Target, an ANR family transcriptional regulator from Enterobacterales: MKLTYLNLANQAVTAEKDEDYTKASVLWGKAKDLAKHGMNQMWAEYRMEHNALRNSFNKRADKWRIKKEKNREAYLLKKQADLLAANINKSKDAA

Starting design, an 89-residue minibinder: MLSEEKKKFLARKAREAAEEIKRKGPEAINEILDKALRFITTPEEALVFFKTLLAKLKEVIKETKDPEERAEIAVHYFKIRKFVKRYEK

This is the structural model for those sequences.
């Protein structure tokens, strides 16, 4: 049985649906090596790289979520500090 | 080879994807692209979708003020641009 570009690409799509991105990337890489046309070669390369970055990109996405949460927490703390300062001044004025 | 209706569908989906990336930020890009790749199966379809997506991502990059978020979106922009540019050869 001969492996073809289409056979490997279909297996890669199945792996993507199973969220097995490492397997999908390997299969797209093999499909790229079998591609007879430049368009299919470039397409397989794009999908290979997309799937290869999936795990690394999830770690970077987590980093972005953590950074955004830290920034939001800092903003809220500053807002609370400003409110406390205003209440201190208000108490001094009343006294 | 692609019908005009399919081209319009793909262009609309590309605009929707760019808007979702702008709304959700860079942490969602991979998931948004995964959804698009479920219905894009050929490089001809990808070319139509990606050409529109590139134009919209350029706008999103210009509107993104955080340098780290901008850089993350740009990573995807240049990878897609590499595909589109090579198709023209």
């Amino acid at each position: 049985m001969k492996l073809t570009y289409l056979n490997l690409a279909n297996q890669a799509v199945t792996a993507e649906k199973d969220e097995d991105y490492t397997k999908a990337s390997v299969l797209w890489g093999k499909a790229k090596d079998l591609a007879k046309h430049g368009m299919n070669q470039m397409w397989a390369e794009y999908r290979m790289e997309h799937n290869a970055l999936r795990n690394s990109f999830n770690k970077r996405a987590d980093k972005w979520r953590i950074k955004k949460e830290k920034n939001r927490e800092a903003y809220l703390l500053k807002k609370q500090a400003d409110l406390l300062a205003a209440n201190i001044n208000k108490s001094k004025d009343a006294a | 080879m692609l019908s005009e209706e399919k081209k319009k569908f793909l262009a609309r989906k590309a605009r929707e994807a760019a808007e979702e990336i702008k709304r959700k930020g860079p942490e969602a890009i991979n998931e948004i692209l995964d959804k698009a790749l479920r219905f894009i199966t050929t490089p001809e379809e990808a070319l139509v979708f990606f050409k529109t997506l590139l134009a919209k991502l350029k706008e999103v990059i210009k509107e993104t003020k955080d340098p780290e978020e901008r850089a993350e979106i740009a990573v995807h922009y240049f990878k897609i641009r590499k595909f589109v540019k090579r198709y023209e050869k």

The target's site is helical, running from a hydrophobic patch (M39, M42, W43, Y46) through H50, L53, R54 and F57 to a positively charged stretch around W64. The binder meets it with helices 2, 3 and 4. All structures and binding effects here are computed, and none is measured in a lab.

## Variant 1

Could E27V and D34W weaken the interaction?

Prediction: Yes, they likely weaken it. These helix 2 changes remove salt bridges to target K68 and R54 and a hydrogen bond to target H50. No reliable complex emerges, so the starting sequence remains the working design.

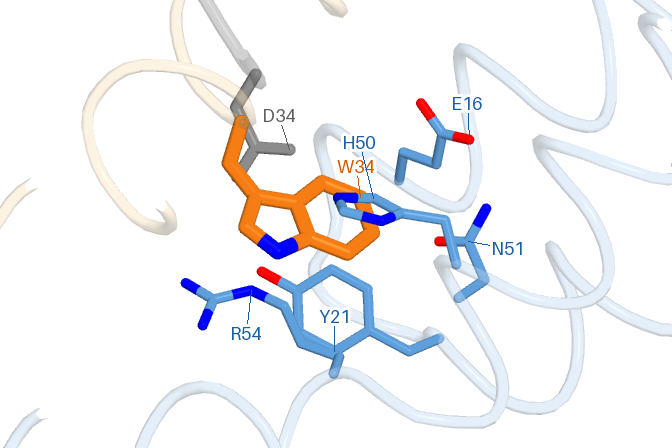
D34W near target H50 and R54, with the old side chain gray, the new one orange and target residues blue. Each close-up shows one of several predicted models, with close polar atoms joined by dashes; the text follows the consensus of the predictions, so the two can differ.

## Variant 2

How do L33M and Y87A affect binding strength?

Prediction: It increases, and both changes join the working design. L33 packed against target H50, while methionine only grazes H50 and Y46. Alanine keeps tyrosine's contact with target M39. The contacts don't clearly explain the gain.

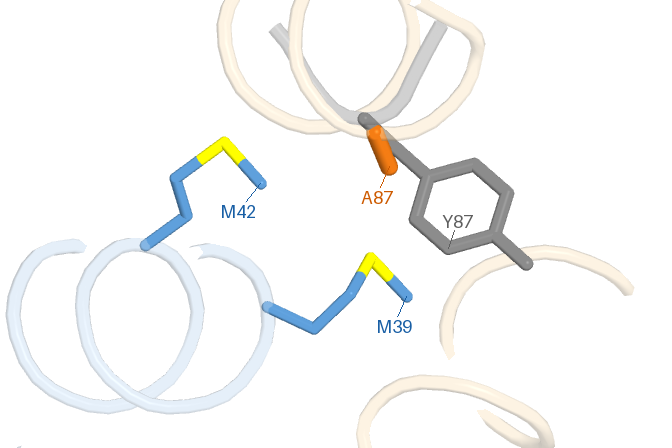
Y87A beside target M39 and M42.

## Variant 3

Do N30F and P43V strengthen binding?

Prediction: No, it gets far weaker. Phenylalanine adds target H50 and L53 to asparagine's contacts, and valine stays against target M39 and W43. Crowding, or losing a rigid proline in helix 3, may outweigh the extra packing.

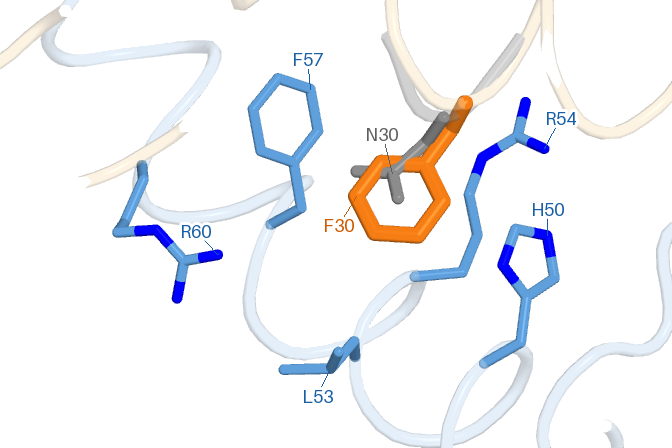
N30F among target H50, L53, R54 and F57.

## Variant 4

Could R38E and F50I weaken the interaction?

Prediction: Yes, severely, leaving the binder's placement uncertain. R38 lay against target K17, and F50 against target W43 and Y46, rings that the smaller isoleucine may struggle to cover.

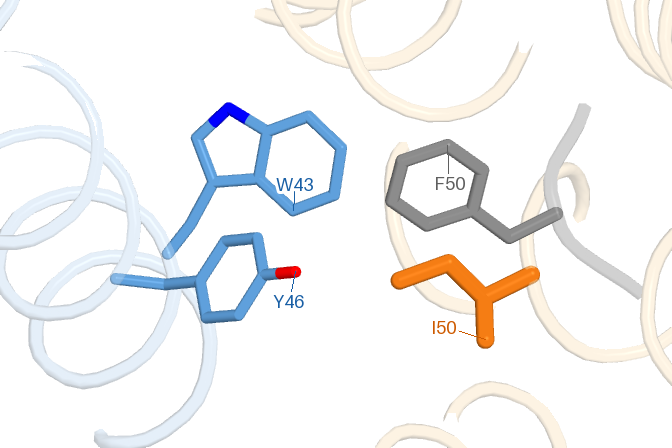
F50I facing target W43 and Y46.

## Variant 5

What do N30H and T42S do to binding strength?

Prediction: It is essentially unaffected, so neither is kept. Histidine holds target R54 and F57 and adds L53, while loop position 42 only brushes target W43 either way.

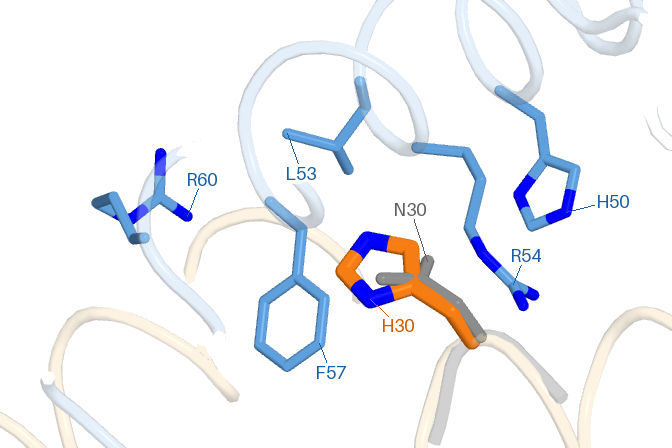
N30H near target L53, R54 and F57.

## Variant 6

Do D34E and E69N strengthen binding?

Prediction: No, it gets much weaker. E34 keeps the hydrogen bond to target H50 but loses the R54 salt bridge, and N69 leaves target W64. Other helix 2 contacts go too, suggesting the longer acid fits poorly.

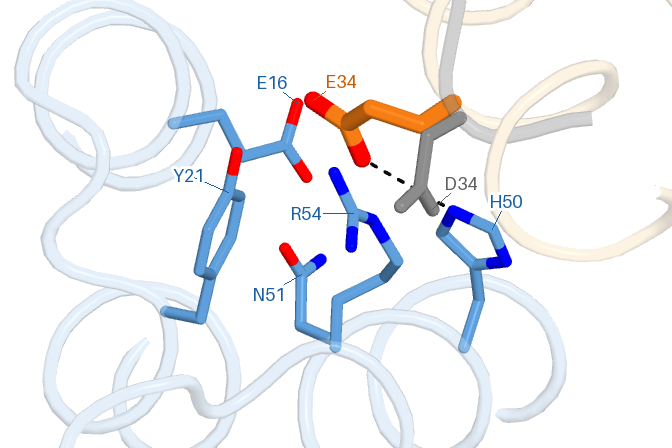
D34E near target Y21, H50 and R54, with the old binder overlaid on the new pose.

## Variant 7

Could E27D and A87G weaken the interaction?

Prediction: Yes, they likely do. The shorter aspartate loses the salt bridge to target K68, and glycine scarcely reaches target M39. The binder shifts, shedding contacts with target W64 and K67.

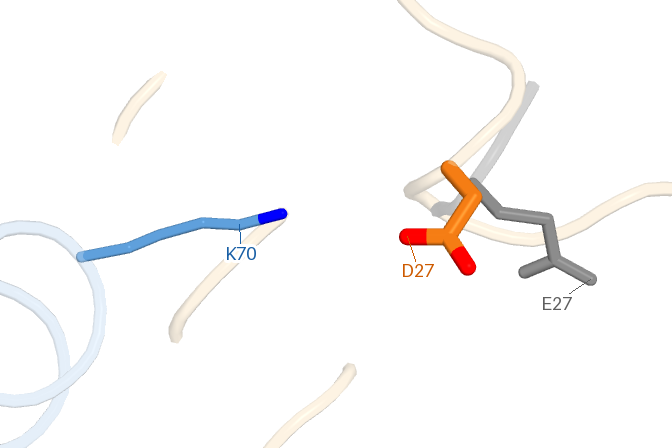
E27D near target K70, with the old binder overlaid on the new pose.

## Variant 8

How do R38Y, F83L and A87M affect binding strength?

Prediction: It decreases. Position 38 stays on target K17, but leucine trades target W43 for Y46, while methionine reaches W43 as well as M39. The binder shifts, perhaps because this arrangement replaces the F83 ring poorly.

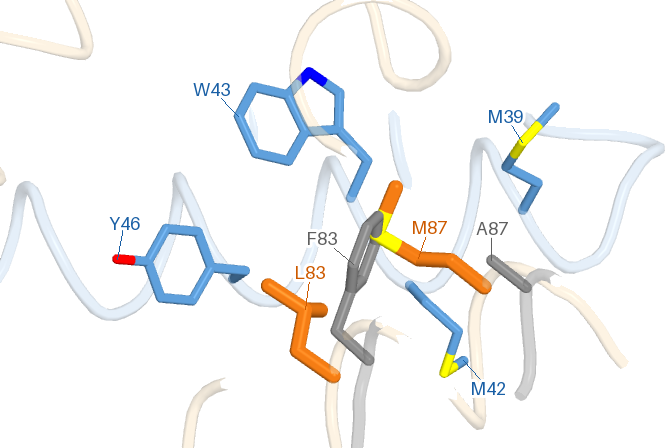
F83L and A87M by target M39, M42, W43 and Y46, with the old binder overlaid on the new pose.

## Variant 9

Do N30H and A46G strengthen binding?

Prediction: No, it stays about the same, and the working design stands. Histidine adds packing against target H50 and L53, while glycine gives up most of alanine's contact with target W43.

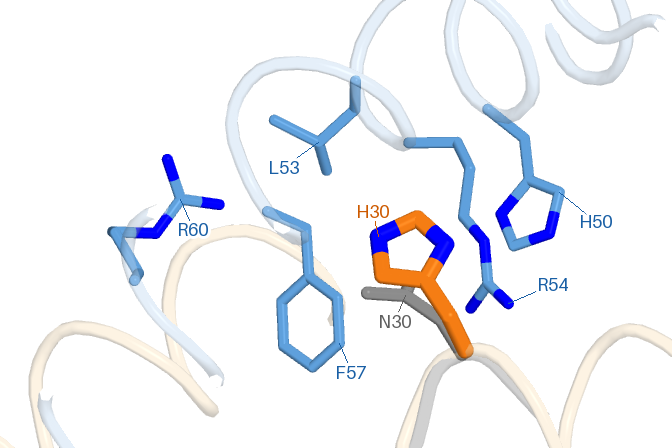
N30H beside target H50, L53, R54 and F57.

## Variant 10

Could M33Y, D34G and K79F weaken the interaction?

Prediction: Unlikely; it should stay similar. Glycine forfeits aspartate's bonds to target H50 and R54. Possibly compensating, tyrosine hydrogen-bonds to target Y46, and phenylalanine spreads onto target Y46 and H50. None is kept.

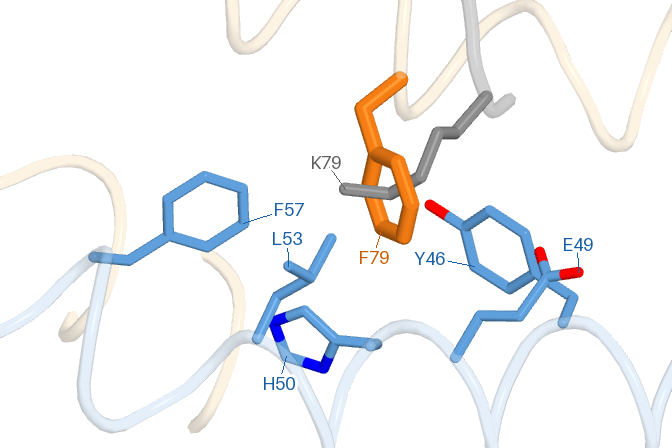
K79F against target Y46, E49, H50 and L53.

## Variant 11

What do A46G, K79I and I80M do to binding strength?

Prediction: It increases greatly, and all three enter the working design. On helix 4, K79 touched target E49 and L53; isoleucine also covers Y46 and H50. M80 stays on target Y46, while G46 mostly releases target W43. Broader hydrophobic packing is a plausible cause, though no change is isolated.

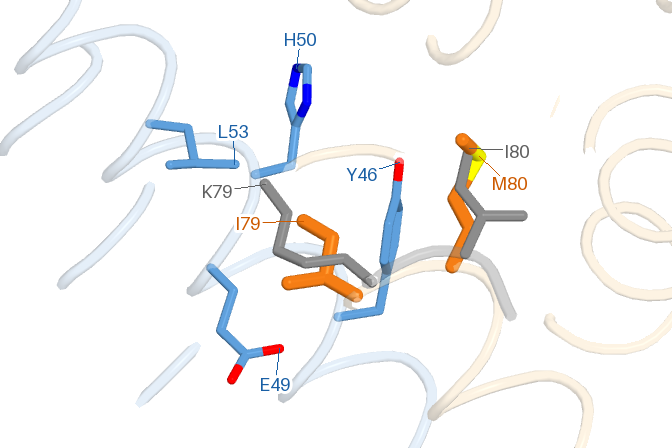
K79I and I80M facing target Y46, E49, H50 and L53.

## Variant 12

Do T42S and E68D strengthen binding?

Prediction: No, it stays about level, so both are dropped. Position 42 remains peripheral. Aspartate keeps the salt bridge to target K67, loses the one to K63 and picks up W64.

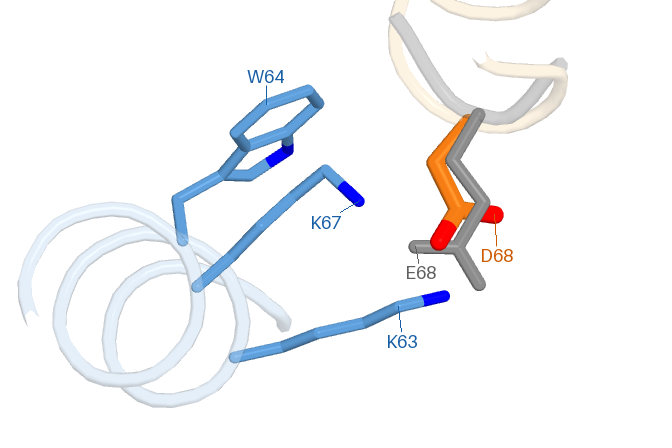
E68D near target K63, W64 and K67.

## Variant 13

Could D66I and F83D weaken the interaction?

Prediction: Yes, drastically, with no dependable complex. Isoleucine removes a salt bridge to target K67. Aspartate puts a charge where F83 rested against target M42 and W43, probably a costly mismatch with that greasy surface.

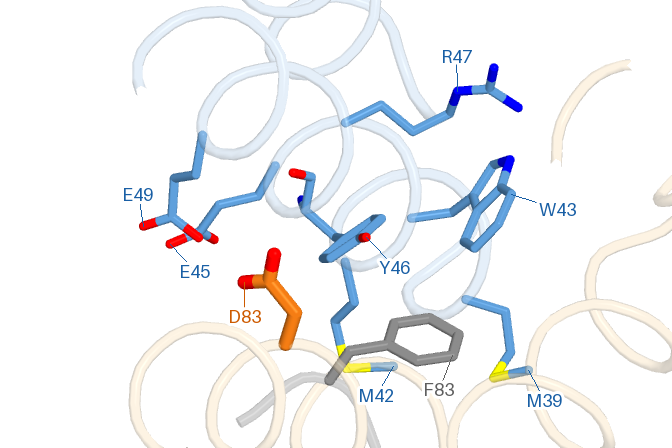
F83D near target M42 and W43, with the variant overlaid on the earlier pose.

## Variant 14

How do P43L and F50Y affect binding strength?

Prediction: It falls sharply, and the binder cannot be placed reliably. Both original helix 3 residues pressed against target W43. That fit may not accommodate a bulkier leucine or an added hydroxyl.

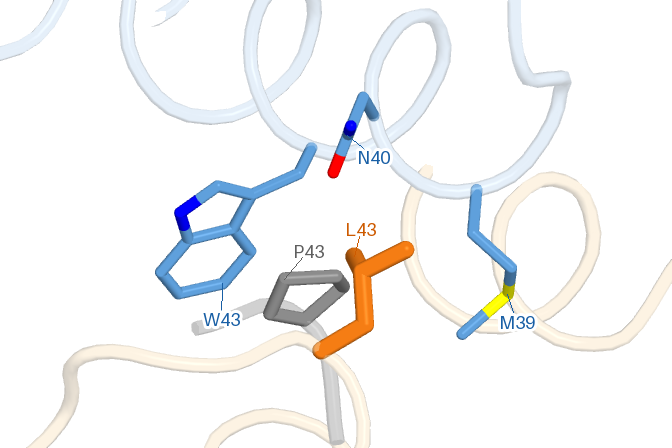
P43L near target M39 and W43, with the variant overlaid on the earlier pose.

## Variant 15

Do E31F and V75R strengthen binding?

Prediction: Yes, and both are carried forward. E31 hardly met target R54, whereas phenylalanine lies against R54 and F57, good partners for an aromatic ring. Arginine keeps valine's contact with target L53 and reaches R60, despite their like charges. Either change could be responsible.

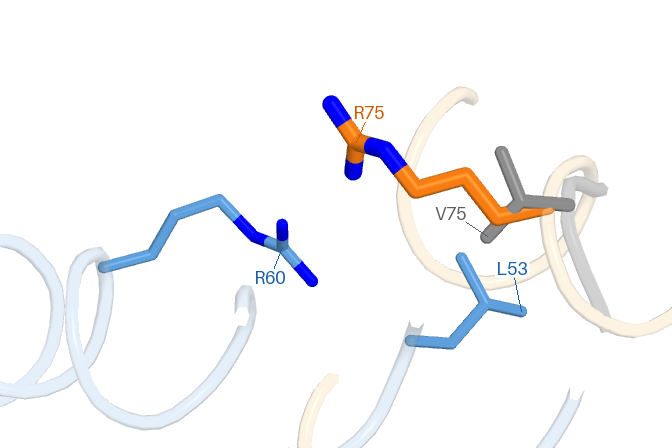
V75R beside target L53 and R60.

## Variant 16

Could L37M and R75K weaken the interaction?

Prediction: Unlikely; it should stay similar. Methionine loses target W43 but retains Y46, R47 and H50, and lysine reproduces arginine's contacts. The working design is unchanged.

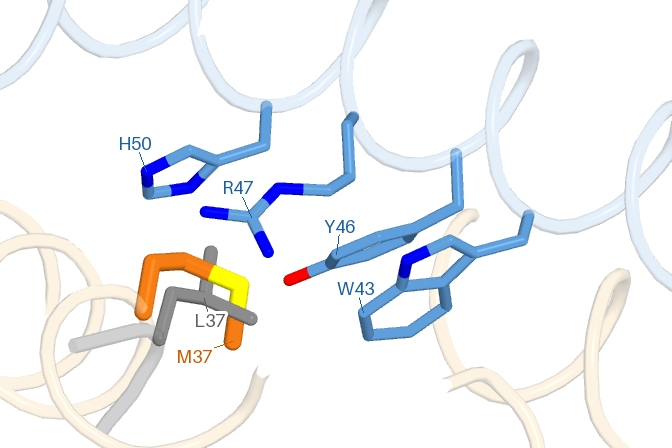
L37M among target W43, Y46, R47 and H50.

## Variant 17

What do E44A, D66E and K82V do to binding strength?

Prediction: Very little, and none is kept. E44 only skimmed target M39. The other changes lose salt bridges to target K67, E45 and E49, which suggests those pairings are dispensable.

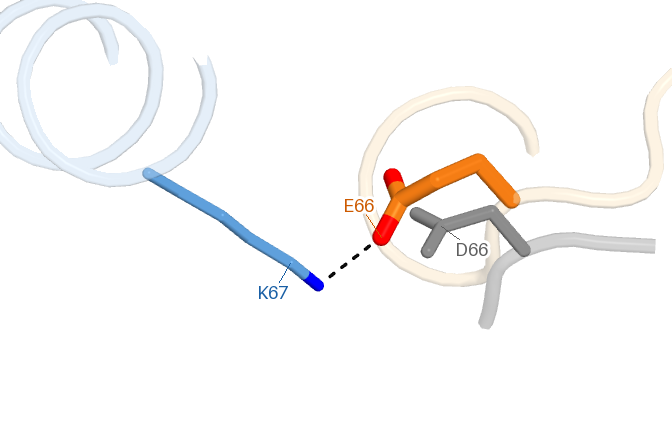
D66E beside target K67.

## Variant 18

Do M33F and A87L strengthen binding?

Prediction: No, it gets far weaker. Phenylalanine makes fuller contact with target H50 and leucine adds target M42, but binder E27 loses target F57, W64 and K68. The extra bulk may pry that end loose.

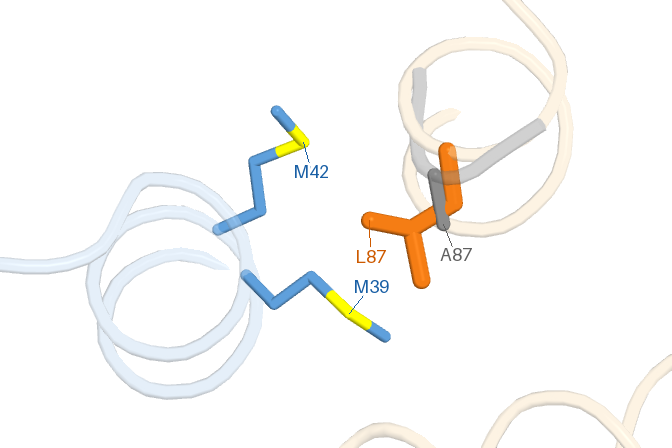
A87L next to target M39 and M42.

## Variant 19

Could E27I and E69Y weaken the interaction?

Prediction: Unlikely; it should hold steady. Isoleucine loses the salt bridge to target K68 but still covers F57 and W64, which may be enough. Tyrosine lets go of target W64 and K67. Neither is kept.

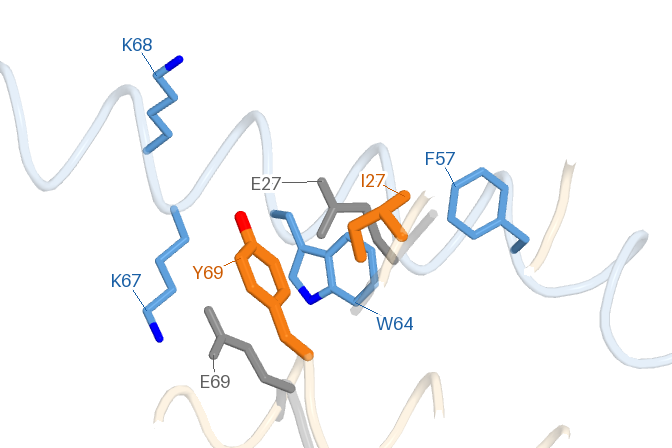
E27I and E69Y near target F57, W64, K67 and K68.

## The best design

Variant 15 comes out on top, carrying E31F, L33M, A46G, V75R, K79I, I80M and Y87A, and is predicted to bind far better than the start.

Final sequence: MLSEEKKKFLARKAREAAEEIKRKGPEAINFIMDKALRFITTPEEGLVFFKTLLAKLKEVIKETKDPEERAEIARHYFIMRKFVKRAEK

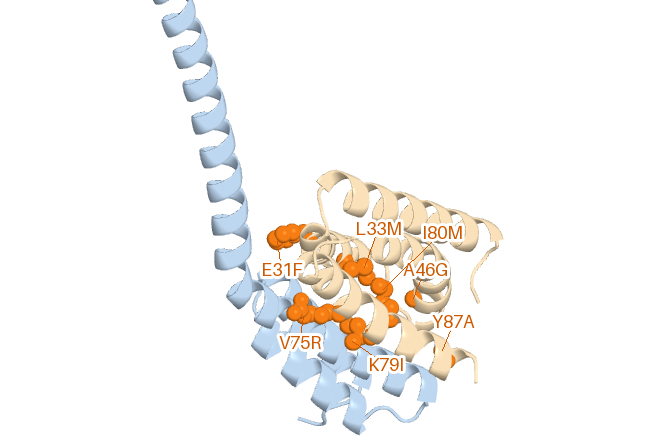
The final complex, with the target pale blue, the binder pale orange and changed side chains as orange spheres.

## What this target wants

The predictions favor a closely fitted hydrophobic face: binder L37, P43, F50 and F83 around target W43 and Y46, I79 and M80 alongside, and a small alanine at 87 against target M39. They also favor a design with aromatic F31 against target R54 and F57, R75 reaching target L53, and D34 bonding to target H50 and R54, although glycine at 34 is tolerated alongside added aromatic packing.

Binder acids at 27, 66, 68, 69 and 72 complement the target's basic stretch, but several of their salt bridges appear expendable.

Because changes always come in groups, lessons about single positions are inferences. Within that limit, the predictions argue against replacing binder P43, F50 or F83, enlarging D34, or making position 87 bulkier or smaller than alanine, even when the change adds contacts.